# Editing a minibinder against a hemerythrin-like protein

Target, a hemerythrin-like domain-containing protein from Rhodospirillales: MSAPRRAPHAIGHPDIDRAHSALADVIGVLSAGYCDADLVDTQIKILERYVIEHFALEESLMFDSGYPDLAEHKALHQYFREKVRRLRAQWAETGHPDLHKSIAEDLSDWLSGHIESADRAYIPWILGTLTAE

Starting binder, 70 residues: MKKMTEKEAEEEFKKFQKEVKEELKEEKAKLKKKASSDEYRALLKLNIIGMAISIYSKYKTLKRKVKRSQ

This is the structural model for those sequences.
């Protein structure tokens, strides 16, 4: 049985769901084995840019909704940003073709777990804010 | 906590858009030099999508900061 990589499950907020799908696509391209050093660097830059702005939007939504575990959620976002920074450092140091693939798989697993647990936890607060106004 | 006027948000957004567009130009040039035709198309598409989402996310974040200050 093959184990195809699937996009993260939708959590019900269209802006967030679109962003998560795009993030999964970027990680999937990294896993596909485009091994030229400049092309891998391009993929990591896309991931970094996306992560910074996407997490800022999530944090802003959580803040406006009064989500009680915002600080804990920010810590998870900081952990992910650190993982991406380590990926860039490891790639710059070694350039080994298989390294980015292993890291891409780890990032994909983290993202899926984060969405299904931490991101789902804030959704009722965010959706309630949209309707309460 | 931080207060932001509509003018400050507009200035920050314009600066951000300029930075992202400059980055896209640089990455597009790298892709043209290095990528096969299929790689170029795939990576350019992801660059454009990432840029669009980043710009939209920044816009929404700044809009919320301005509302917080009113």
């Amino acid at each position: 049985m093959s184990a195809p990589r699937r996009a993260p499950h939708a959590i019900g907020h269209p802006d967030i769901d679109r962003a998560h799908s795009a993030l999964a696509d970027v990680i999937g391209v990294l896993s596909a084995g485009y091994c030229d050093a400049d092309l891998v660097d391009t993929q990591i830059k896309i991931l970094e840019r996306y992560v910074i702005e996407h997490f800022a939007l999530e944090e802003s939504l959580m803040f406006d909704s009064g989500y009680p575990d915002l600080a804990e959620h920010k810590a998870l976002h900081q952990y992910f940003r650190e993982k991406v920074r380590r990926l860039r450092a490891q790639w710059a140091e070694t350039g080994h073709p298989d390294l980015h693939k292993s890291i891409a798989e780890d990032l994909s697993d983290w993202l899926s777990g984060h969405i299904e647990s931490a991101d789902r936890a804030y959704i009722p607060w965010i959706l309630g804010t949209l309707t309460a106004e | 906590m931080k207060k932001m006027t509509e003018k400050e948000a507009e200035e920050e957004f314009k600066k951000f858009q300029k930075e992202v567009k400059e980055e896209l130009k640089e990455e597009k040039a790298k892709l043209k030099k290095k990528a096969s035709s299929d790689e170029y198309r795939a990576l350019l598409k992801l660059n454009i999508i990432g840029m669009a989402i980043s710009i939209y996310s920044k816009y929404k974040t700044l809009k919320r900061k301005v509302k917080r200050s009113q």

The site is a mostly helical surface of the target, mixing hydrophobic and charged side chains. All structures and binding changes here are computed, not measured. Each variant edits the template, meaning the best binder so far, and is compared with it.

## Variant 1

Problem: Leu43Thr+Arg68Lys edits helix 2 of the starting binder, which has no reliable docking position and so no assignable contacts. Would this variant outcompete the template for the target?

Solution: No, it is predicted to lose, and the template stays. Its placement is also uncertain, so contacts offer no explanation, and neither edit can be singled out.

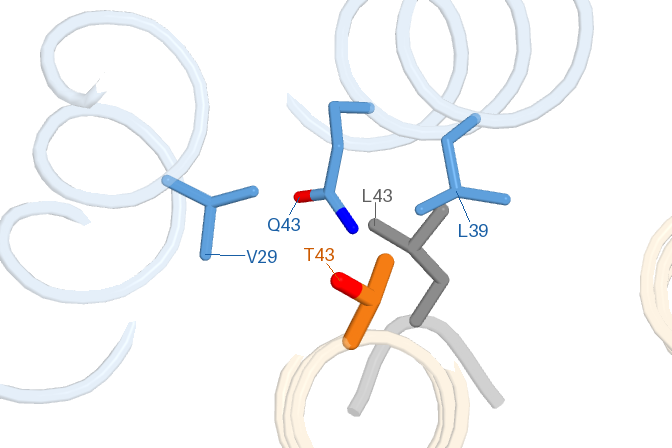
Leu43Thr near target Val29, Leu39 and Gln43, with the old side chain gray, the new one orange and target residues blue. Here and below, any dashes link polar atoms that lie close in one sampled model; some don't hold up in repeat predictions, and the text doesn't count them.

## Variant 2

Problem: Ser54Met replaces a small polar residue in helix 2, its contacts likewise unknown. Keep or toss, binding-wise?

Solution: Keep; predicted binding improves, making this the template. The binder now docks credibly, with Met54 against target Arg49, Tyr50 and Glu53. Methionine's flexible, nonpolar chain probably covers the ring and the charged residues' carbon stems as serine cannot.

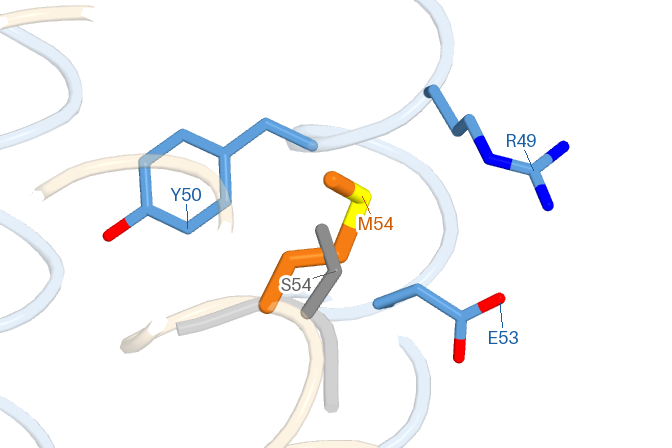
Ser54Met with target Arg49, Tyr50 and Glu53.

## Variant 3

Problem: Binder Arg68, near the end of helix 2, hydrogen-bonds to target Ser60, rests on Phe63 and forms a salt bridge with Asp64. Does Arg68Asn strengthen or weaken the complex?

Solution: It weakens the modelled complex and is dropped. The docking becomes uncertain. Short, neutral asparagine presumably cannot replace arginine's reach and charge.

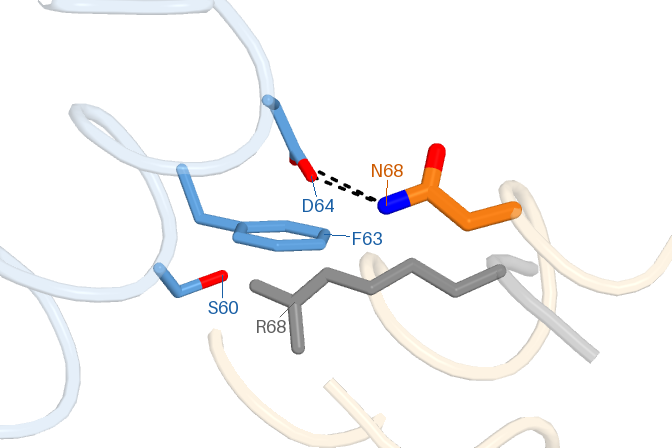
Arg68Asn with target Ser60, Phe63 and Asp64.

## Variant 4

Problem: Arg68Gln replaces the same partner of target Ser60, Phe63 and Asp64 with a longer amide. Does the binder bind more or less avidly?

Solution: Less avidly, the prediction suggests, so Arg68 stays. Again no dependable placement emerges. Extra length is not enough, which points to a need for arginine's charged, hydrogen-bonding head.

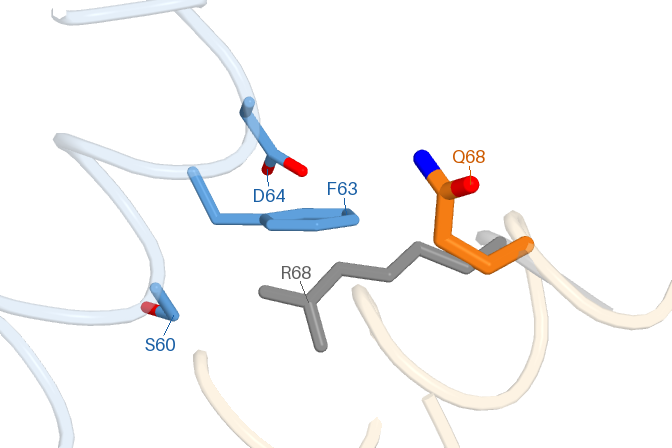
Arg68Gln with target Ser60, Phe63 and Asp64.

## Variant 5

Problem: Lys58Ala trims a helix 2 residue that only grazes target Glu53. Would this variant outcompete the template?

Solution: No, it is expected to lose and is set aside. Alanine also grazes Glu53, so the contacts explain little. Lysine may attract that acid even without close contact.

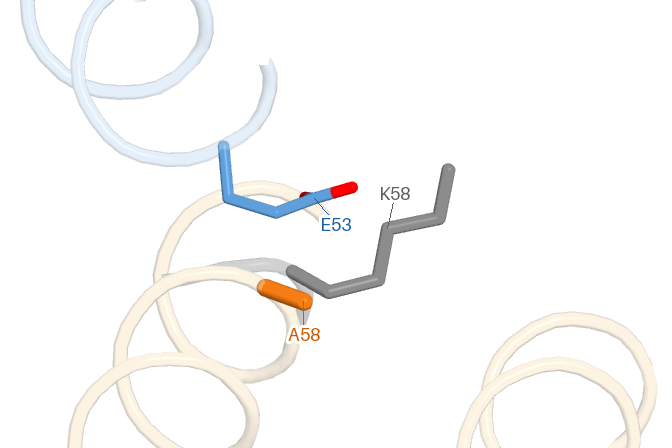
Lys58Ala with target Glu53.

## Variant 6

Problem: Met51Val shortens a helix 2 residue that lies against target Ile46. Keep or toss?

Solution: Keep; computed binding improves and the template is updated. Val51 makes no lasting target contact, while binder Lys34 trades its contacts with target Asp38 for a salt bridge to Asp36. Less bulk may let the helix settle better, though the contacts do not establish why.

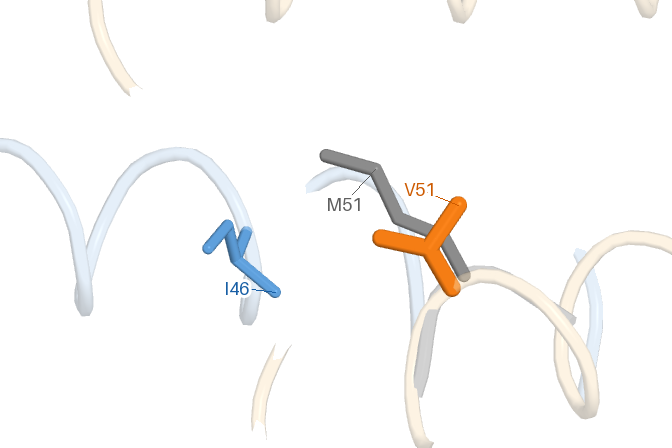
Met51Val with target Ile46.

## Variant 7

Problem: Binder Asn47, in helix 2, hydrogen-bonds to target Gln43 and touches Ile46. Does Asn47Tyr strengthen or weaken the complex?

Solution: It greatly weakens the predicted complex and is rejected. Tyr47 meets target Thr42 and Ile46 but lacks the hydrogen bond. Other contacts shift, and binder Lys58 loses a salt bridge to target Glu53. The ring is probably too large for a spot suited to a small polar group.

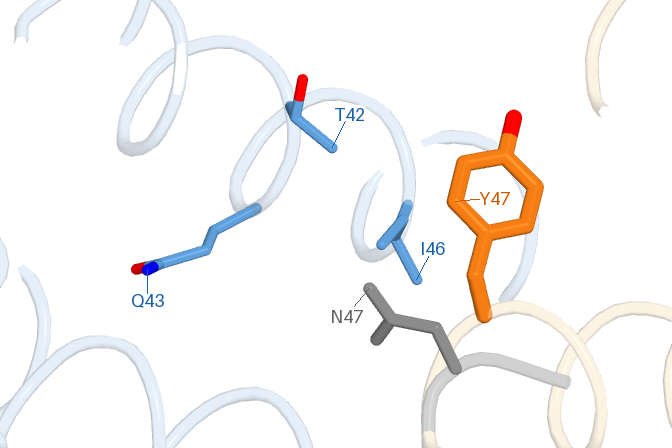
Asn47Tyr with target Thr42, Gln43 and Ile46.

## Variant 8

Problem: In helix 1, binder Phe16 leans on target Glu53, and binder Glu23 pairs with target Arg49. After Phe16His+Glu23Lys, does the binder bind more or less avidly?

Solution: Much less avidly, by prediction, so the template stands. The variant has no trustworthy docking. Lysine could repel Arg49 and histidine offers a less hydrophobic surface, but their effects cannot be separated.

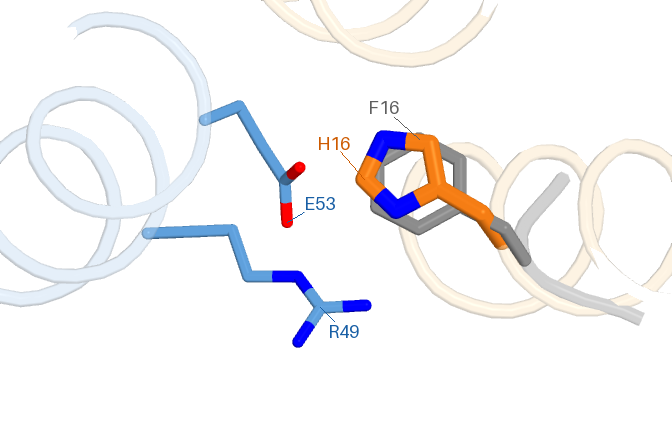
Phe16His with target Arg49 and Glu53, the variant overlaid on the earlier design's pose.

## Variant 9

Problem: Binder Glu27, in helix 1, hydrogen-bonds to target Thr42 and pairs with Lys45. Binder Arg64, in helix 2, touches target Leu61 and forms salt bridges with Asp64 and Glu133. Would Glu27Ser+Arg64Tyr outcompete the template?

Solution: No, it is predicted to lose heavily and is discarded. Ser27 hardly reaches the target, while Tyr64 lies on target Leu57, Ser60 and Leu61. That packing apparently cannot repay the charge pairs lost across both positions.

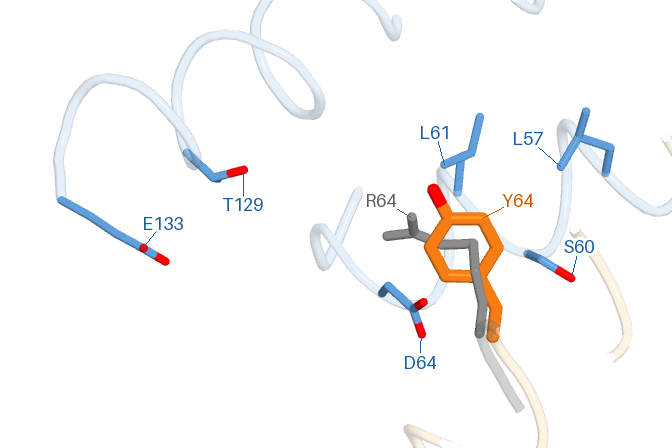
Arg64Tyr with target Leu57, Ser60, Leu61, Asp64, Thr129 and Glu133.

## Variant 10

Problem: Ser57Val alters a helix 2 residue nestled against target Glu53 and Leu57. Keep or toss?

Solution: Toss; modelled binding worsens sharply. Valine has the same neighbours, but binder Thr61 loses its hydrogen bond to the target's Leu57 backbone, and binder Ile53 leaves target Ala19. A branched side chain may wedge this close-fitting region apart.

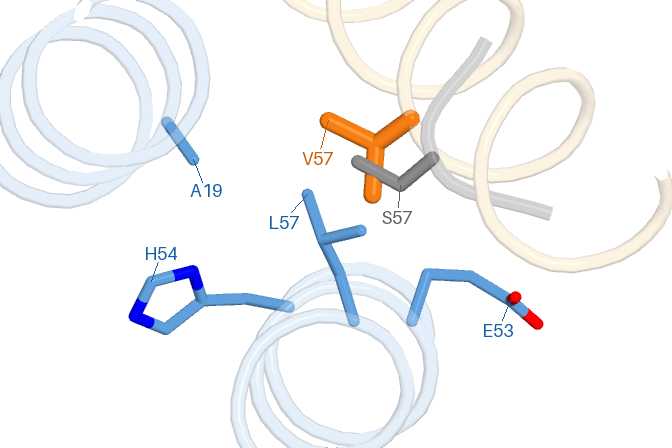
Ser57Val with target Ala19, Glu53, His54 and Leu57.

## Variant 11

Problem: Glu27Asp+Arg64Gln revisits the binder's acid beside target Thr42 and Lys45, and its base beside target Asp64 and Glu133. Does it strengthen or weaken the complex?

Solution: It weakens the computed complex considerably and is not kept. Asp27 pairs with target Lys45 and Arg49 but loses the Thr42 hydrogen bond. Gln64 hydrogen-bonds to target Asp64 but forms no salt bridge. Losing Arg64's charge is a plausible cause shared with variant 9, though both variants also change position 27.

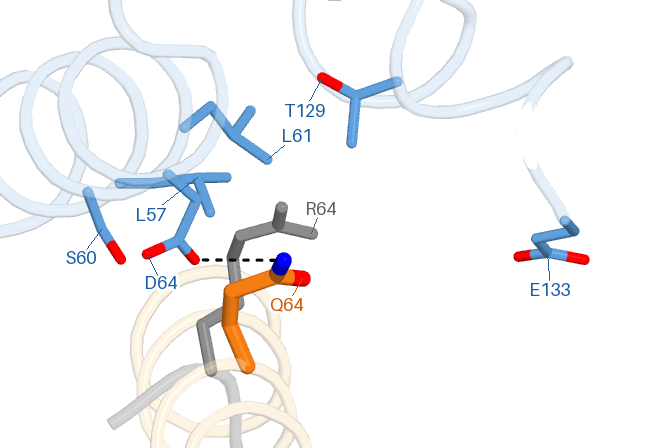
Arg64Gln with target Leu57, Ser60, Leu61, Asp64, Thr129 and Glu133.

## Variant 12

Problem: Binder Leu31, in helix 1, just brushes target Leu39. After Leu31Trp, does the binder bind more or less avidly?

Solution: Less avidly, it seems from the model, so leucine stays. Tryptophan covers target Leu39 and Thr42, but binder Leu43 loses contact with target Val29. The large ring may gain local packing at the expense of the neighbouring fit.

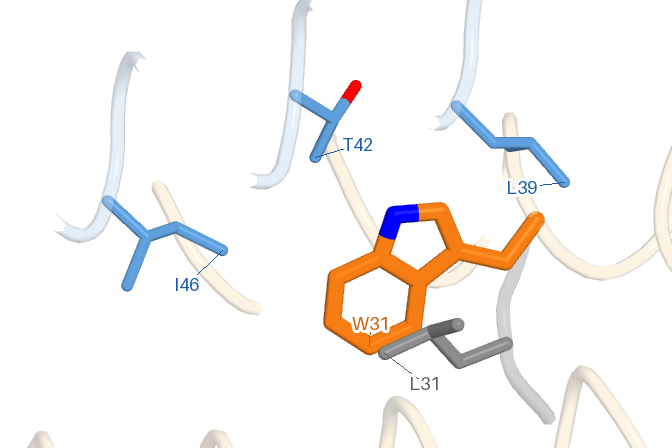
Leu31Trp with target Leu39, Thr42 and Ile46.

## Variant 13

Problem: Glu23Gln neutralizes the helix 1 acid paired with target Arg49. Would this variant outcompete the template?

Solution: No, it is expected to lose, and Glu23 remains. Glutamine only skims target Lys45, Ile46 and Arg49. Since its shape resembles glutamate's, the missing charge is the likely cause, consistent with variant 8.

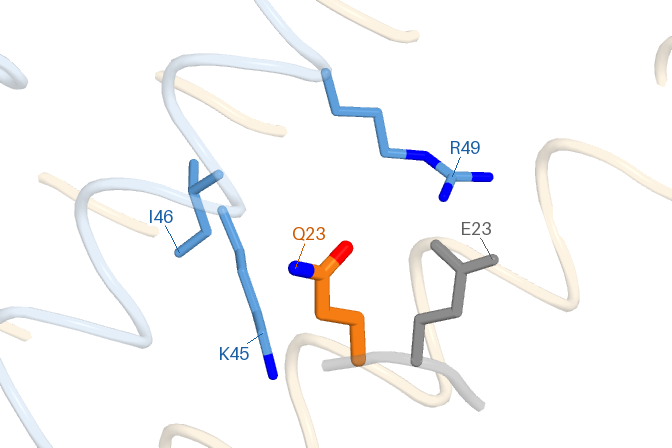
Glu23Gln with target Lys45, Ile46 and Arg49, the old binder overlaid on the new pose.

## Variant 14

Problem: Gly50Ala adds a methyl group in helix 2, where glycine makes only faint contact with target Ala22 and Tyr50. Keep or toss?

Solution: Keep; predicted binding improves, giving a new template. Ala50 sits against target Tyr50, and binder Lys34 regains its salt bridge to target Asp38, although binder Lys60 loses one to target Asp15. The methyl probably fills a small gap, and alanine also favors helix formation.

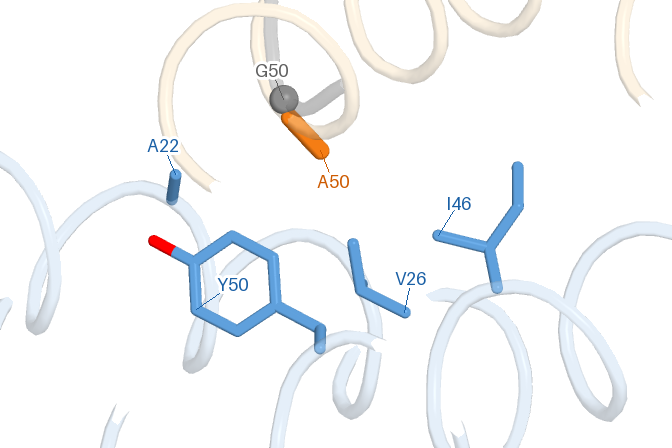
Gly50Ala with target Ala22, Val26, Ile46 and Tyr50.

## Variant 15

Problem: Binder Glu39, early in helix 2, scarcely meets target Tyr34. Does Glu39Gln strengthen or weaken the complex?

Solution: Neither, as far as the prediction shows, so the template is unchanged. Gln39 rests on Tyr34, while binder Leu43 loses contact with target Gln43. These changes may cancel.

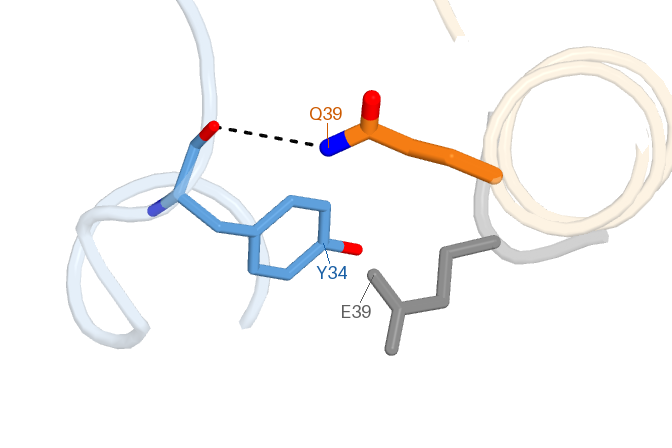
Glu39Gln with target Tyr34.

## Variant 16

Problem: Glu39Lys+Leu46Ile reverses the charge beside target Tyr34 and reshapes a helix 2 residue touching target Asp25 and Val26. Does the binder bind more or less avidly?

Solution: More avidly, by prediction, and both edits enter the template. Lys39 lies along target Tyr34, and Ile46 extends its packing to target Val29. Binder Lys30 moves away from the like-charged target Lys45 and hydrogen-bonds to Thr42 and the Asp38 backbone. A closer fit and more positive charge near an acidic loop could both help, but neither edit is tested alone.

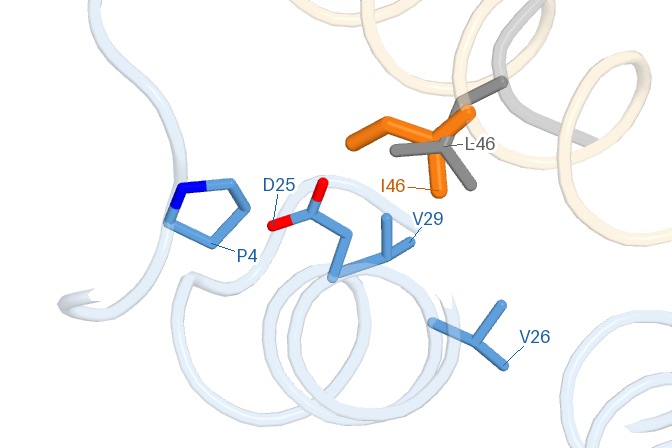
Leu46Ile with target Pro4, Asp25, Val26 and Val29.

## Variant 17

Problem: Binder Lys34, in the loop between the helices, forms salt bridges with target Asp36 and Asp38 and touches Leu39. Would Lys34Ser outcompete the template?

Solution: No, it is predicted to lose, so Lys34 stays. Serine holds no persistent target contact, and binder Tyr40 stops packing against target Asp36. This acidic patch seems to need a long, positive partner.

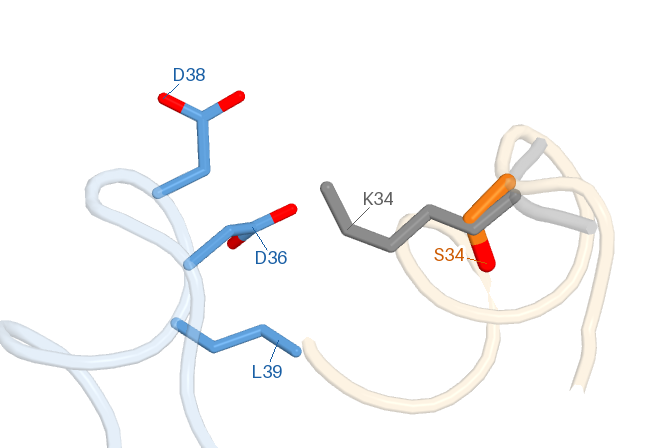
Lys34Ser with target Asp36, Asp38 and Leu39.

## The resulting design

Variant 16 is the best overall, carrying Glu39Lys+Leu46Ile+Gly50Ala+Met51Val+Ser54Met. Its interface is confidently modelled, and its predicted binding is far better than the starting binder's.

Final binder: MKKMTEKEAEEEFKKFQKEVKEELKEEKAKLKKKASSDKYRALLKINIIAVAIMIYSKYKTLKRKVKRSQ

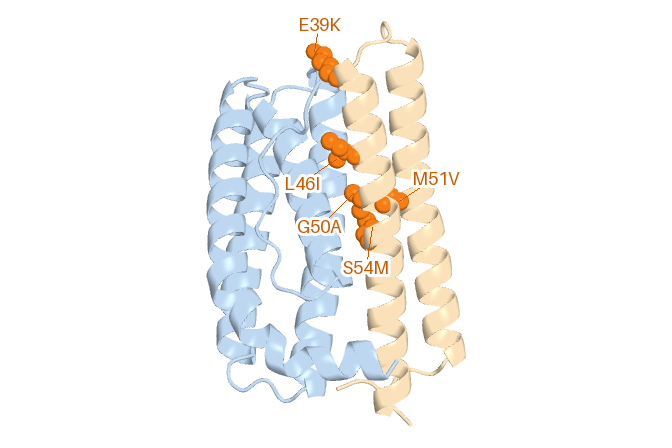
The final complex, with the target pale blue, the binder pale orange and side chains that differ from the start as orange spheres.

## What this target wants

The predictions favor a nonpolar centre on binder helix 2. Met54 and Ala50 cover the area around target Tyr50, while Leu43 and Ile46 meet target Val29. Size matters nearby: valine is preferred to methionine at 51, and small polar side chains suit 47 and 57.

Around this centre, the predictions favor complementary charges. Binder Glu23 faces target Arg49, Lys34 faces target Asp36 and Asp38, Lys58 faces target Glu53, and Arg68 faces target Asp64. Binder Arg64 pairs with target Asp64 and Glu133, although it is only tested alongside other edits, as are Phe16, Leu43, Ile46 and Lys39.

The changes to avoid are neutralizing those charge partners and adding bulk at binder positions 31, 47 or 57. Larger residues there touch the target, yet predicted binding falls as contacts elsewhere come apart.